# Shaping a nanobody against OsmC

A tyrosine is the only aromatic residue in the patch of OsmC considered here. Around it, two helices and a loop mix greasy side chains with lysines and aspartates. The target is osmotically inducible protein OsmC from the Bacteroidota/Chlorobiota group, and the binder is a nanobody. Every structure and outcome below was computed, and none was measured.

Target sequence: MGNGEAFSPTDLFATSLGICGITTIAIKMKDMDINFDNTAVRVEKHMTTDLPRKVAKVIVEYTFAQRINELYRDTIRKIAESCPVALSISPEVEKVYIYNFPDQLPLRFDFEIISPLSASTFI

Starting nanobody: QVQLVESGGGLVQVGGSLRLSCVVSGSIFSDYSAGWYRQAPGKRREMVADIMSDGIAFYAGSVKGRFTISRDNAKKTSYLQMNNVKPEDTGVYYCRLGKSDKYWGQGTQVTVSS

Co-folded model of the target and the binder:
């Protein structure tokens, strides 16, 4: 069976940051000539190495399935990084965002779904 | 029925200024983003500027710093202020509402002469 680690409350915390960002982008820019369909979201949770045990860092990686004109990209980043979850969590949590903008549609390949340790989510 | 009517096109000298207007009939204007596109002969229609319903604006790199998009939701109008125009700005300018193919204007010609 291909199941990874158990899905913990801190996994939900980290995932909510990733989902909030893409959801906020799609809502705010729904009327723009941009297609966010099938955006892959990958989230990595990193816990503190010392006590107290808490989330130290969340890495959010977006991989857009459709070409997005360069002029929208700065605003897309700003909207994602100021989504309601991003604004609500402790500033002590380091947030790292990675954005993959394809030049053309991927023609021969779907994005992989991988384990929770390096999770990818299709949206 | 929703109609979009452009005005303000015409002949303008290099380095000059021109203001385009797009008046939208119907109550839906304030619910949508408003855009301006242009098409030069033999070229694909390209985005020039977009403005979200809340006023956040976007510009093509070729016009950034020279053109300004704005909107007046009470007048159901979007504007494109074109400053320091160049020969490559010549083309038919279309306004658009949202991303639907249904909401395009008929176009207004802008010709930049030296």
């Amino acid at each position: 069976m291909g199941n990874g680690e158990a899905f913990s409350p801190t996994d939900l915390f980290a995932t909510s940051l990733g989902i909030c960002g893409i959801t906020t982008i799609a809502i705010k820019m729904k009327d723009m000539d941009i297609n966010f369909d099938n955006t892959a979201v990958r989230v990595e949770k990193h816990m503190t190495t010392d006590l107290p045990r808490k989330v130290a860092k969340v890495i959010v990686e977006y991989t857009f399935a459709q070409r997005i004109n360069e002029l929208y990209r700065d605003t897309i980043r700003k909207i994602a990084e100021s989504c309601p979850v991003a604004l609500s969590i402790s500033p002590e949590v380091e947030k790292v965002y990675i954005y993959n903008f394809p030049d053309q549609l991927p023609l021969r390949f779907d994005f992989e779904i991988i384990s929770p340790l390096s999770a990818s989510t299709f949206i | 029925q929703v109609q979009l009517v452009e005005s303000g096109g015409g002949l303008v000298q290099v380095g000059g200024s021109l203001r385009l207007s797009c008046v939208v009939s119907g109550s839906i204007f304030s619910d949508y983003s408003a855009g301006w596109y242009r098409q030069a002969p033999g070229k694909r229609r390209e985005m020039v500027a977009d403005i979200m319903s809340d006023g956040i604006a976007f510009y093509a790199g070729s016009v950034k710093g020279r053109f300004t998009i704005s909107r007046d939701n009470a007048k159901k109008t979007s504007y494109l202020q074109m400053n320091n125009v160049k020969p490559e700005d010549t083309g038919v300018y279309y306004c658009r509402l949202g991303k639907s193919d249904k909401y395009w204007g008929q176009g207004t010609q802008v010709t930049v002469s030296s």

Residues are numbered sequentially along each chain, without an antibody numbering scheme. Each step altered the working design, meaning the best so far, and was compared with it.

## CDR2 and the target's Leu71

Step 1 changed the binder's Tyr59 to Asn in CDR2. The starting design had no reliable placement on the target, so the tyrosine had no assignable contacts. The variant ranked higher and became the working design. Asn59 only grazed the target's Leu71, too little contact to explain the gain.

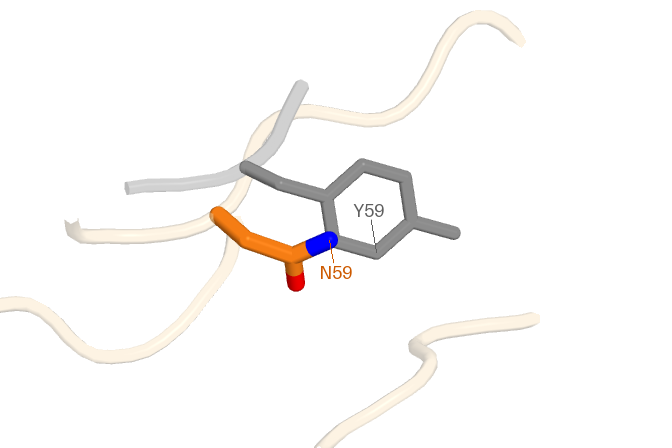
Tyr59 to Asn, with no target residue near enough to draw; close-ups show the old side chain in gray, the new one in orange and target residues in blue. In every panel, a dashed line is a polar contact in that particular model; the description keeps to bonds found in a majority of the models.

## The target's Asp31 loop and neighboring helices

Step 2 changed Ser33 to Ile in CDR1, Met52 to Leu in CDR2 and Gly98 to Asn in CDR3. Ser33 had hydrogen-bonded with the target's Asp31, Met52 had rested against its Lys28 and Met32, and Gly98 had brushed its Asp31. The result ranked far lower, with no dependable binding mode. Losing the serine hydroxyl may have contributed, though the replacements could not be separated.

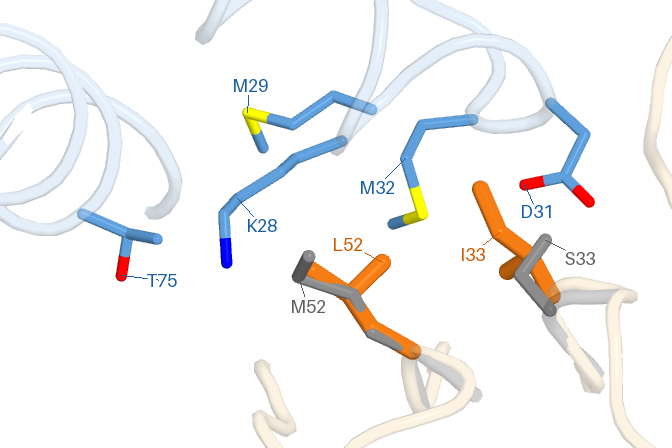
Met52 to Leu and Ser33 to Ile, overlaid on the earlier pose near target Lys28, Asp31 and Met32.

Step 3 combined Tyr32 to Thr, Phe58 to Thr and Gly98 to Asp. The binder's Tyr32 and Gly98 had skirted the target's Asp31, while Phe58 in CDR2 had nestled among its Met32, Leu71, Tyr72 and Thr75. This variant ranked far lower and could not be placed reliably. It had given up a broad hydrophobic contact and put an acid near an acid, both plausible costs.

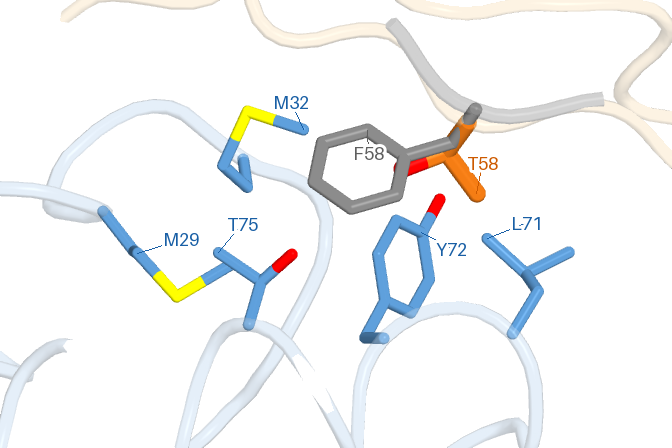
Phe58 to Thr, overlaid on the earlier pose near target Met32, Leu71, Tyr72 and Thr75.

In step 4, the binder's Asp31 went to Glu, Asn59 to Asp and Lys99 to Gly. The first two had lightly touched the target, at Lys30 and Asp31 and at Leu71, respectively. Lys99 in CDR3 had leaned on the target's Asp31, sharing a backbone-to-backbone hydrogen bond. The design ranked lower and its placement became uncertain. Glycine can keep such a bond, but its flexibility and the missing positive charge may have loosened the loop's hold.

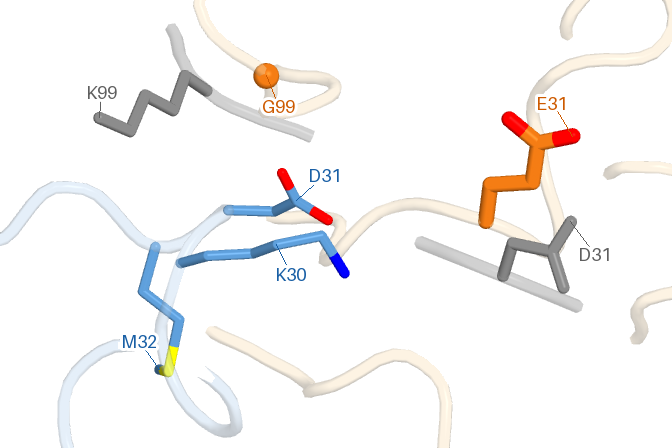
Lys99 to Gly and binder Asp31 to Glu, beside target Lys30, Asp31 and Met32.

Step 5 changed only Phe58 to Thr, removing the ring that lay against the target's Met32, Leu71, Tyr72 and Thr75. It ranked far lower, and no convincing pose remained. With the surrounding binder residues as they were, threonine was probably too small to replace that hydrophobic surface.

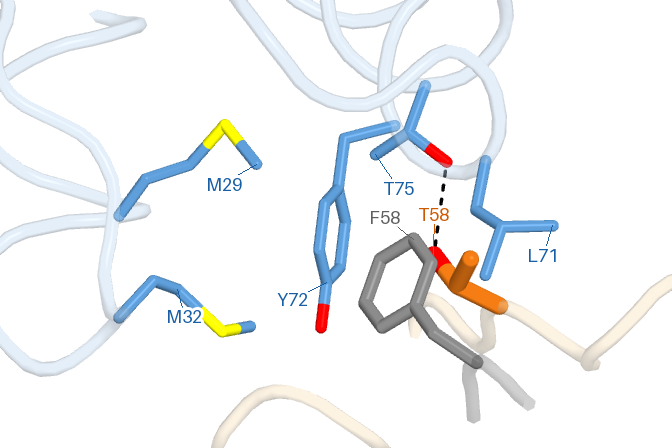
Phe58 to Thr, with target Met29, Met32, Leu71, Tyr72 and Thr75.

Step 6 changed Ala34 to Pro, Ile56 to Phe and Asn59 to Tyr. Ala34 in CDR1 had no consistent target contact, while Ile56 and Asn59 in CDR2 had grazed the target's Thr75 and Leu71. The combination ranked lower, without a trustworthy placement. It undid step 1, and proline may also have strained the backbone.

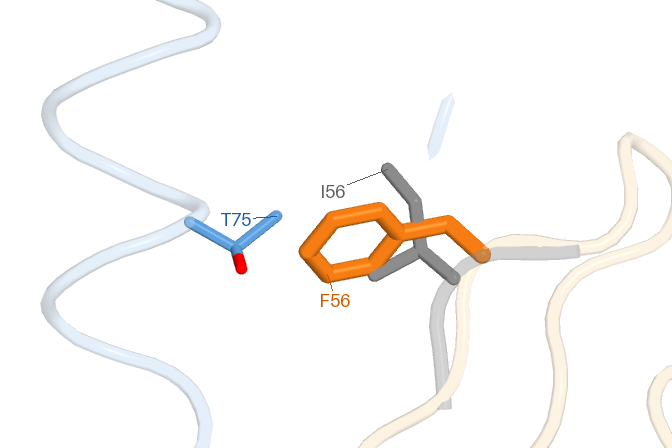
Ile56 to Phe, near target Thr75.

Step 7 introduced tyrosines: the binder's Asp31 to Tyr, Phe58 to Tyr and Arg96 to Tyr. The aspartate, like Arg96 in CDR3, had lain at the fringe of the target's Asp31 loop, and Phe58 had filled the patch around its Tyr72. The variant ranked far lower, and its position was unresolved. An added hydroxyl may have fitted that patch poorly, or the loss of arginine near an acid may have mattered.

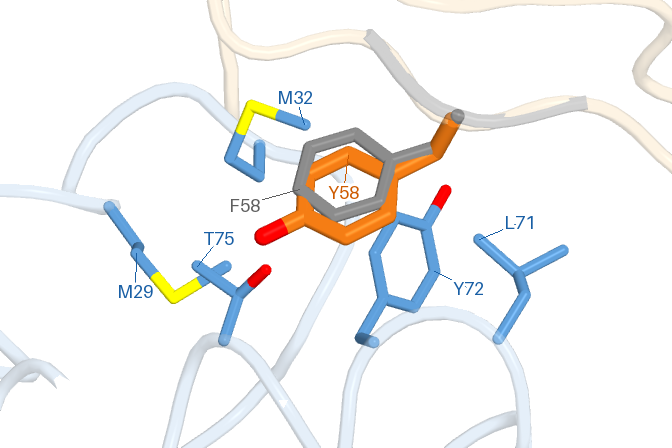
Phe58 to Tyr, overlaid on the earlier pose near target Met32, Leu71, Tyr72 and Thr75.

## CDR3 and the acidic loop

Step 8 changed Gly98 to Pro, Lys99 to Asn and Ser100 to Ile. Lys99 had supplied the backbone bond to the target's Asp31, and its neighbors had brushed the target's Asp31 and Asp33. The design ranked lower and lacked a settled pose. Proline restricts backbone shape, so it may have disturbed the pairing next door.

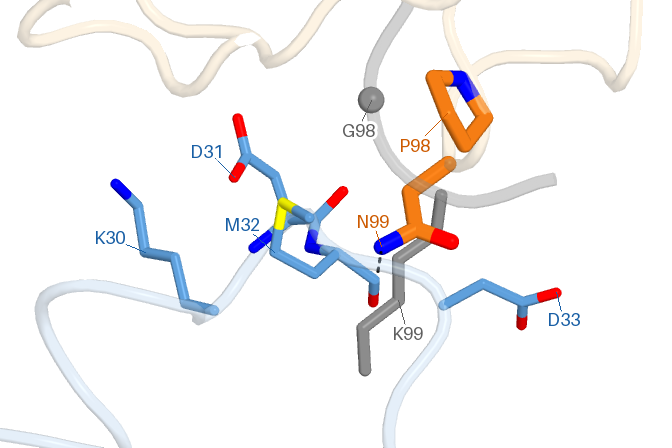
Lys99 to Asn and Gly98 to Pro, beside target Lys30, Asp31, Met32 and Asp33.

Step 9 took the binder's Asp31 to Ser, Ser33 to Ile and Ser100 to Gln. Ser33 had hydrogen-bonded with the target's Asp31, while the other two had only skimmed the same loop. This too ranked lower, with no clear docking position. Of the contacts put at risk, the bond from the Ser33 hydroxyl seemed the likeliest to matter.

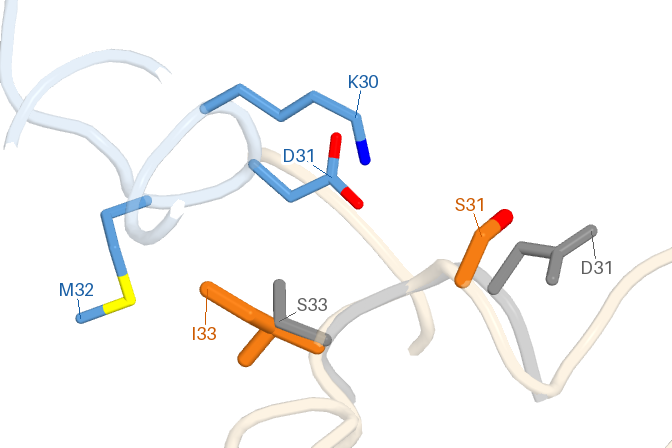
Ser33 to Ile and binder Asp31 to Ser, near target Lys30, Asp31 and Met32.

## The Tyr72 patch and the adjoining loop

Step 10 changed Phe58 to Leu, Asn59 to Glu and Arg96 to His. Phe58 had covered the patch around the target's Tyr72, and the other two had faint contacts with its Leu71 and Asp31. The variant ranked far lower and could not be positioned with confidence. Leucine kept the greasy character but perhaps not the necessary shape, and the accompanying shift toward negative charge was another possible cause.

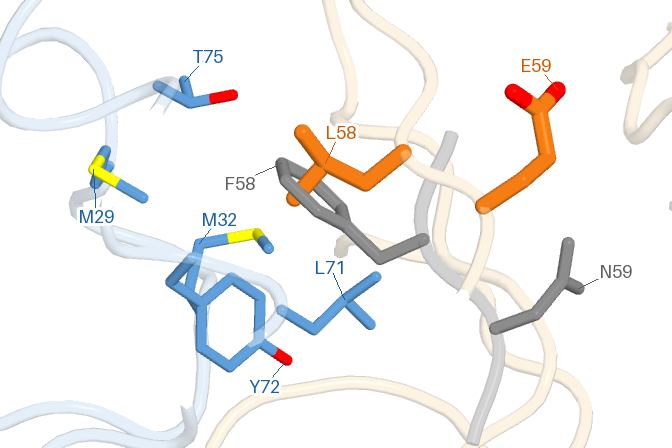
Phe58 to Leu and Asn59 to Glu, with target Met32, Leu71, Tyr72 and Thr75.

Step 11 changed Gly98 to Asn alone, where glycine had just reached the target's Asp31. The design ranked lower, and its pose became doubtful. So faint a contact explained little, though this arrangement of CDR3 may have left little room for a side chain.

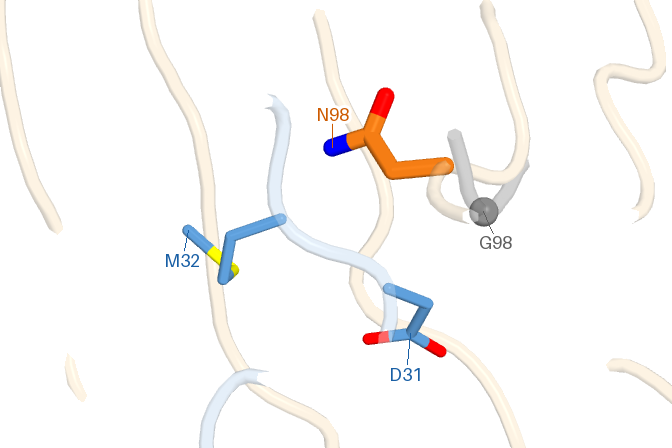
Gly98 to Asn, overlaid on the earlier pose near target Asp31 and Met32.

Step 12 isolated Ser33 to Ile. The serine had bonded to the target's Asp31 through both its backbone and its side chain. The replacement ranked lower, leaving no dependable pose. Isoleucine has no hydroxyl to offer the target's backbone, and in this setting nothing appeared to compensate.

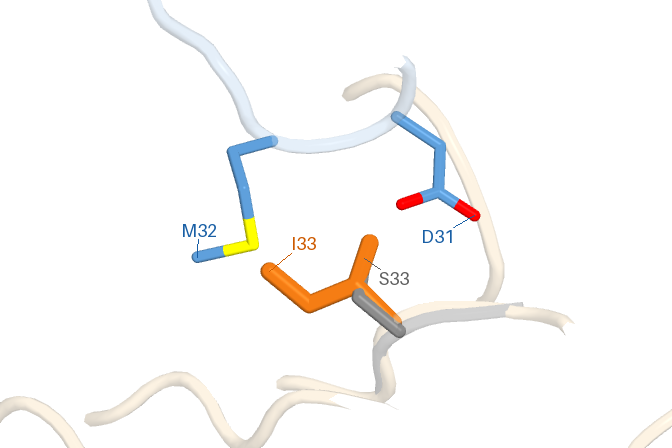
Ser33 to Ile, overlaid on the earlier pose near target Asp31 and Met32.

Step 13 changed Ser33 to His, Asp50 to Tyr and Asn59 to Phe. Alongside the Ser33 bonds and the light Asn59 contact, Asp50 in CDR2 had touched the target's Met32 and hydrogen-bonded to its Tyr72. The result ranked far lower and had no credible placement. Rings in place of small polar residues probably crowded the interface and disrupted its hydrogen bonds.

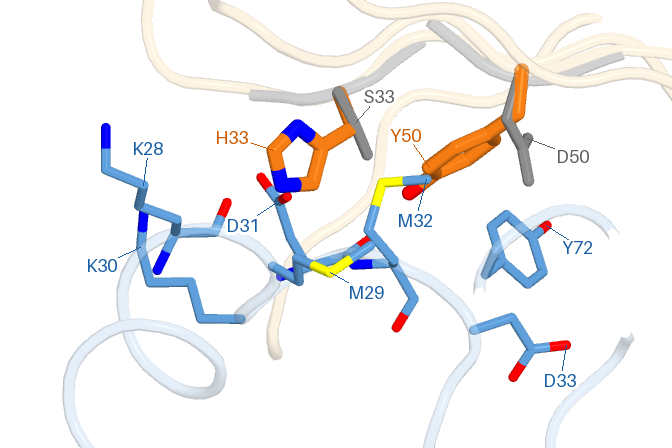
Asp50 to Tyr and Ser33 to His, overlaid on the earlier pose near target Asp31, Met32 and Tyr72.

## CDR2 across both helices

Step 14 changed Met52 to Leu, Ser53 to Arg and Phe58 to Thr. Met52 had lain against the target's Lys28 and Met32, Ser53 had no lasting contact, and Phe58 had occupied the Tyr72 patch. The variant ranked far higher and became the working design.

Leu52 kept the methionine's partners. Arg53 hydrogen-bonded to the backbone of the target's Ile27 and lay along its Lys30, despite their like charges. Thr58 lost the target's Met32 but stayed against Leu71 and Tyr72 and hydrogen-bonded to Thr75. Elsewhere, the binder's framework Met47 met the target's Tyr72, Asp54 formed a salt bridge with Lys28, and the Ser100 backbone bonded to Asp33. Ser33 lost its bond to the target's backbone.

Thr58 alone had ranked far lower, so its effect depended on its neighbors. Arg53 may have anchored a shifted fit that suited the smaller residue, but its contribution was not isolated.

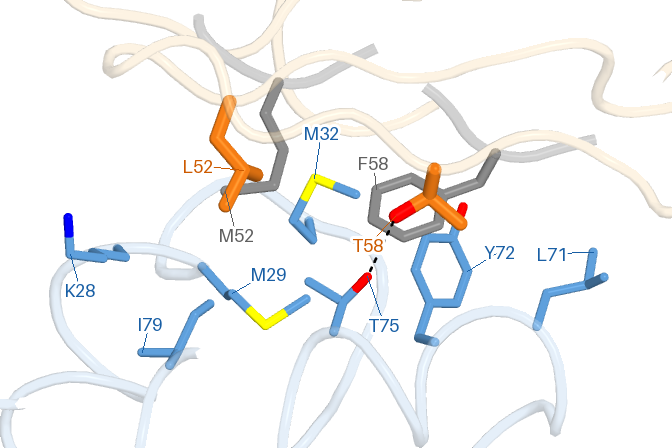
Phe58 to Thr and Met52 to Leu, with target Lys28, Met32, Leu71, Tyr72 and Thr75.

Step 15 changed Leu52 to Arg, Arg53 to Lys and Ala57 to Val. Leu52 had sat against the target's Lys28 and Met32, Arg53 had engaged Ile27 and Lys30, and Ala57 had grazed Thr75. The design ranked far lower, and its pose was no longer reliable. Arginine at 52 probably put an unwelcome charge beside the target's Lys28, while lysine at 53 offered fewer ways to hydrogen-bond.

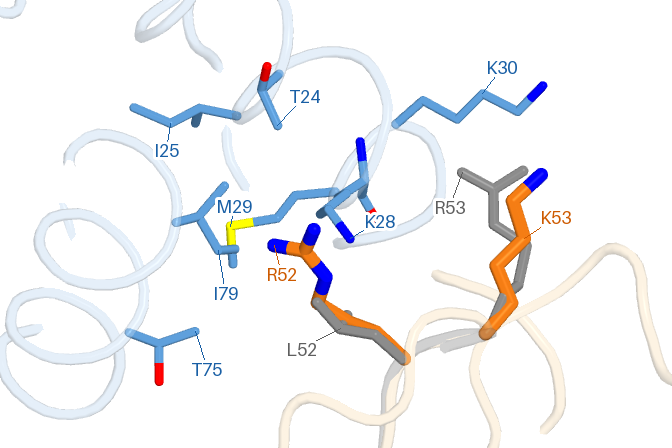
Arg53 to Lys and Leu52 to Arg, overlaid on the earlier pose near target Lys28, Met29, Lys30 and Thr75.

## The binder loops around the target's Lys30 and Asp31

Step 16 changed the binder's Asp31 to Lys, Tyr32 to Lys and Arg53 to Gln. The aspartate had brushed the target's Asp31, Tyr32 had pressed against it, and Arg53 had bonded to the Ile27 backbone. This variant ranked lower. Both lysines only skimmed the target's loop, and Gln53 made glancing contacts with its Lys28, Lys30 and Asp31. Firm contacts had given way to loose ones, which likely explained the decline.

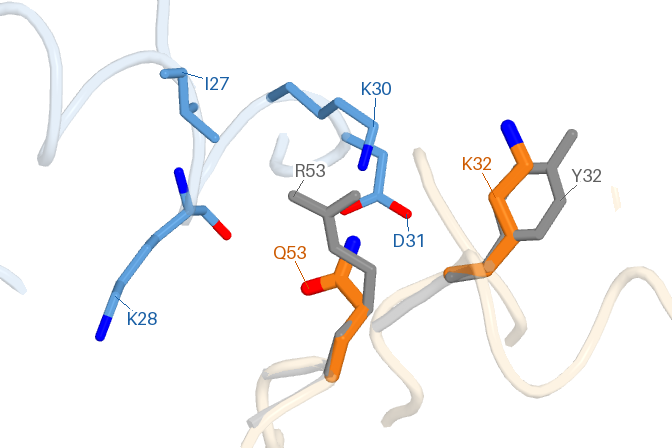
Arg53 to Gln and Tyr32 to Lys, near target Ile27, Lys28, Lys30 and Asp31.

Step 17 changed Ser33 to Ile, Gly98 to Asn and Ser100 to Gly. The serines had hydrogen-bonded to the target's Asp31 and Asp33, respectively, and Gly98 had grazed its Asp31. The combination ranked higher and became the working design.

Ile33 settled against the target's Asp31 and Met32, Asn98 bonded to the backbone of that aspartate, and Gly100 lightly touched it. Arg53 exchanged the target's Ile27 backbone for that of Lys30 and gained a salt bridge with Asp31, while Asp54 drew against Lys28. The binder's Tyr32 and Asp50 lost their close contacts with the target's Asp31 and Met32, respectively.

Ile33 and Asn98 had each ranked lower alone in the earlier working design. The remodeled CDR2, which had already cost Ser33 its bond to the target's backbone, or the flexibility of Gly100 may have made them acceptable.

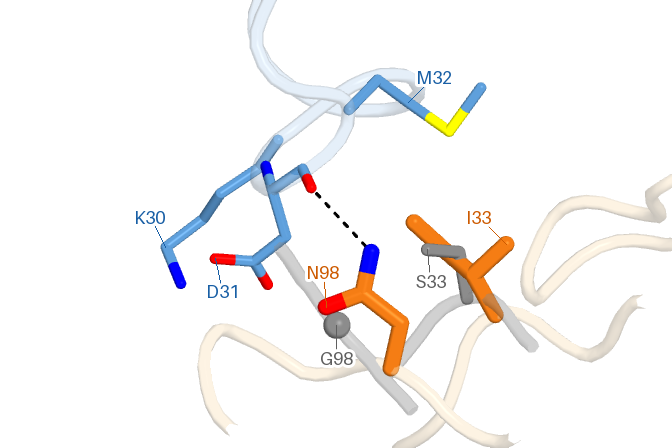
Ser33 to Ile and Gly98 to Asn, with target Lys30, Asp31 and Met32.

## What the target wants

The design from step 17 was the best overall and ranked far higher than the start, with moderate confidence in its predicted interface. It carried Ile33, Leu52, Arg53, Thr58, Asn59, Asn98 and Gly100.

Final nanobody: QVQLVESGGGLVQVGGSLRLSCVVSGSIFSDYIAGWYRQAPGKRREMVADILRDGIATNAGSVKGRFTISRDNAKKTSYLQMNNVKPEDTGVYYCRLNKGDKYWGQGTQVTVSS

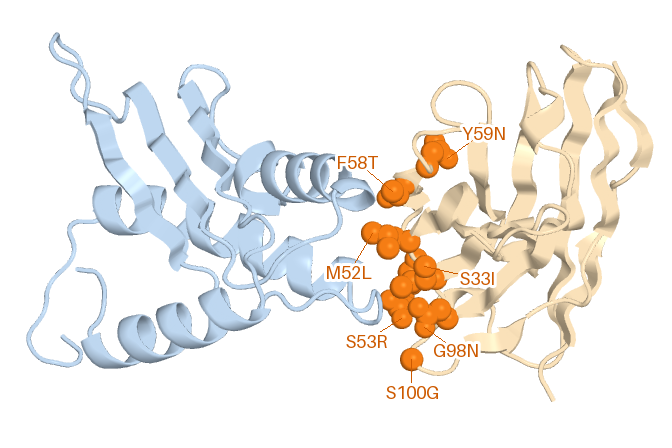
The final complex, with the target in pale blue, the binder in pale orange and side chains that differ from the start as orange spheres.

The predictions favored an interface carried mainly by CDR2. Hydrophobic binder residues covered the target's nonpolar surfaces: Ile33 and Leu52 at Met32, Ile56 at Ile79, and framework Met47 at Tyr72. Short polar residues served the Tyr72 helix, with Asp50 bonding to the tyrosine and Thr58 resting against it and Leu71 while bonding to Thr75.

Around the target's loop, the predictions favored complementary charges and hydrogen-bond donors. The binder's Asp54 paired with Lys28, Arg53 with Asp31, and Lys102 in CDR3 with Asp33, while Arg53 and Asn98 also bonded to the target's backbone.

They disfavored Tyr at binder position 59 and, with less certain attribution, a positive charge at 52, a bulky ring at 50, and Lys or Gln at 53. Thr58, Ile33 and Asn98 were favored only in combination with other changes, so they should not be expected to improve binding on their own.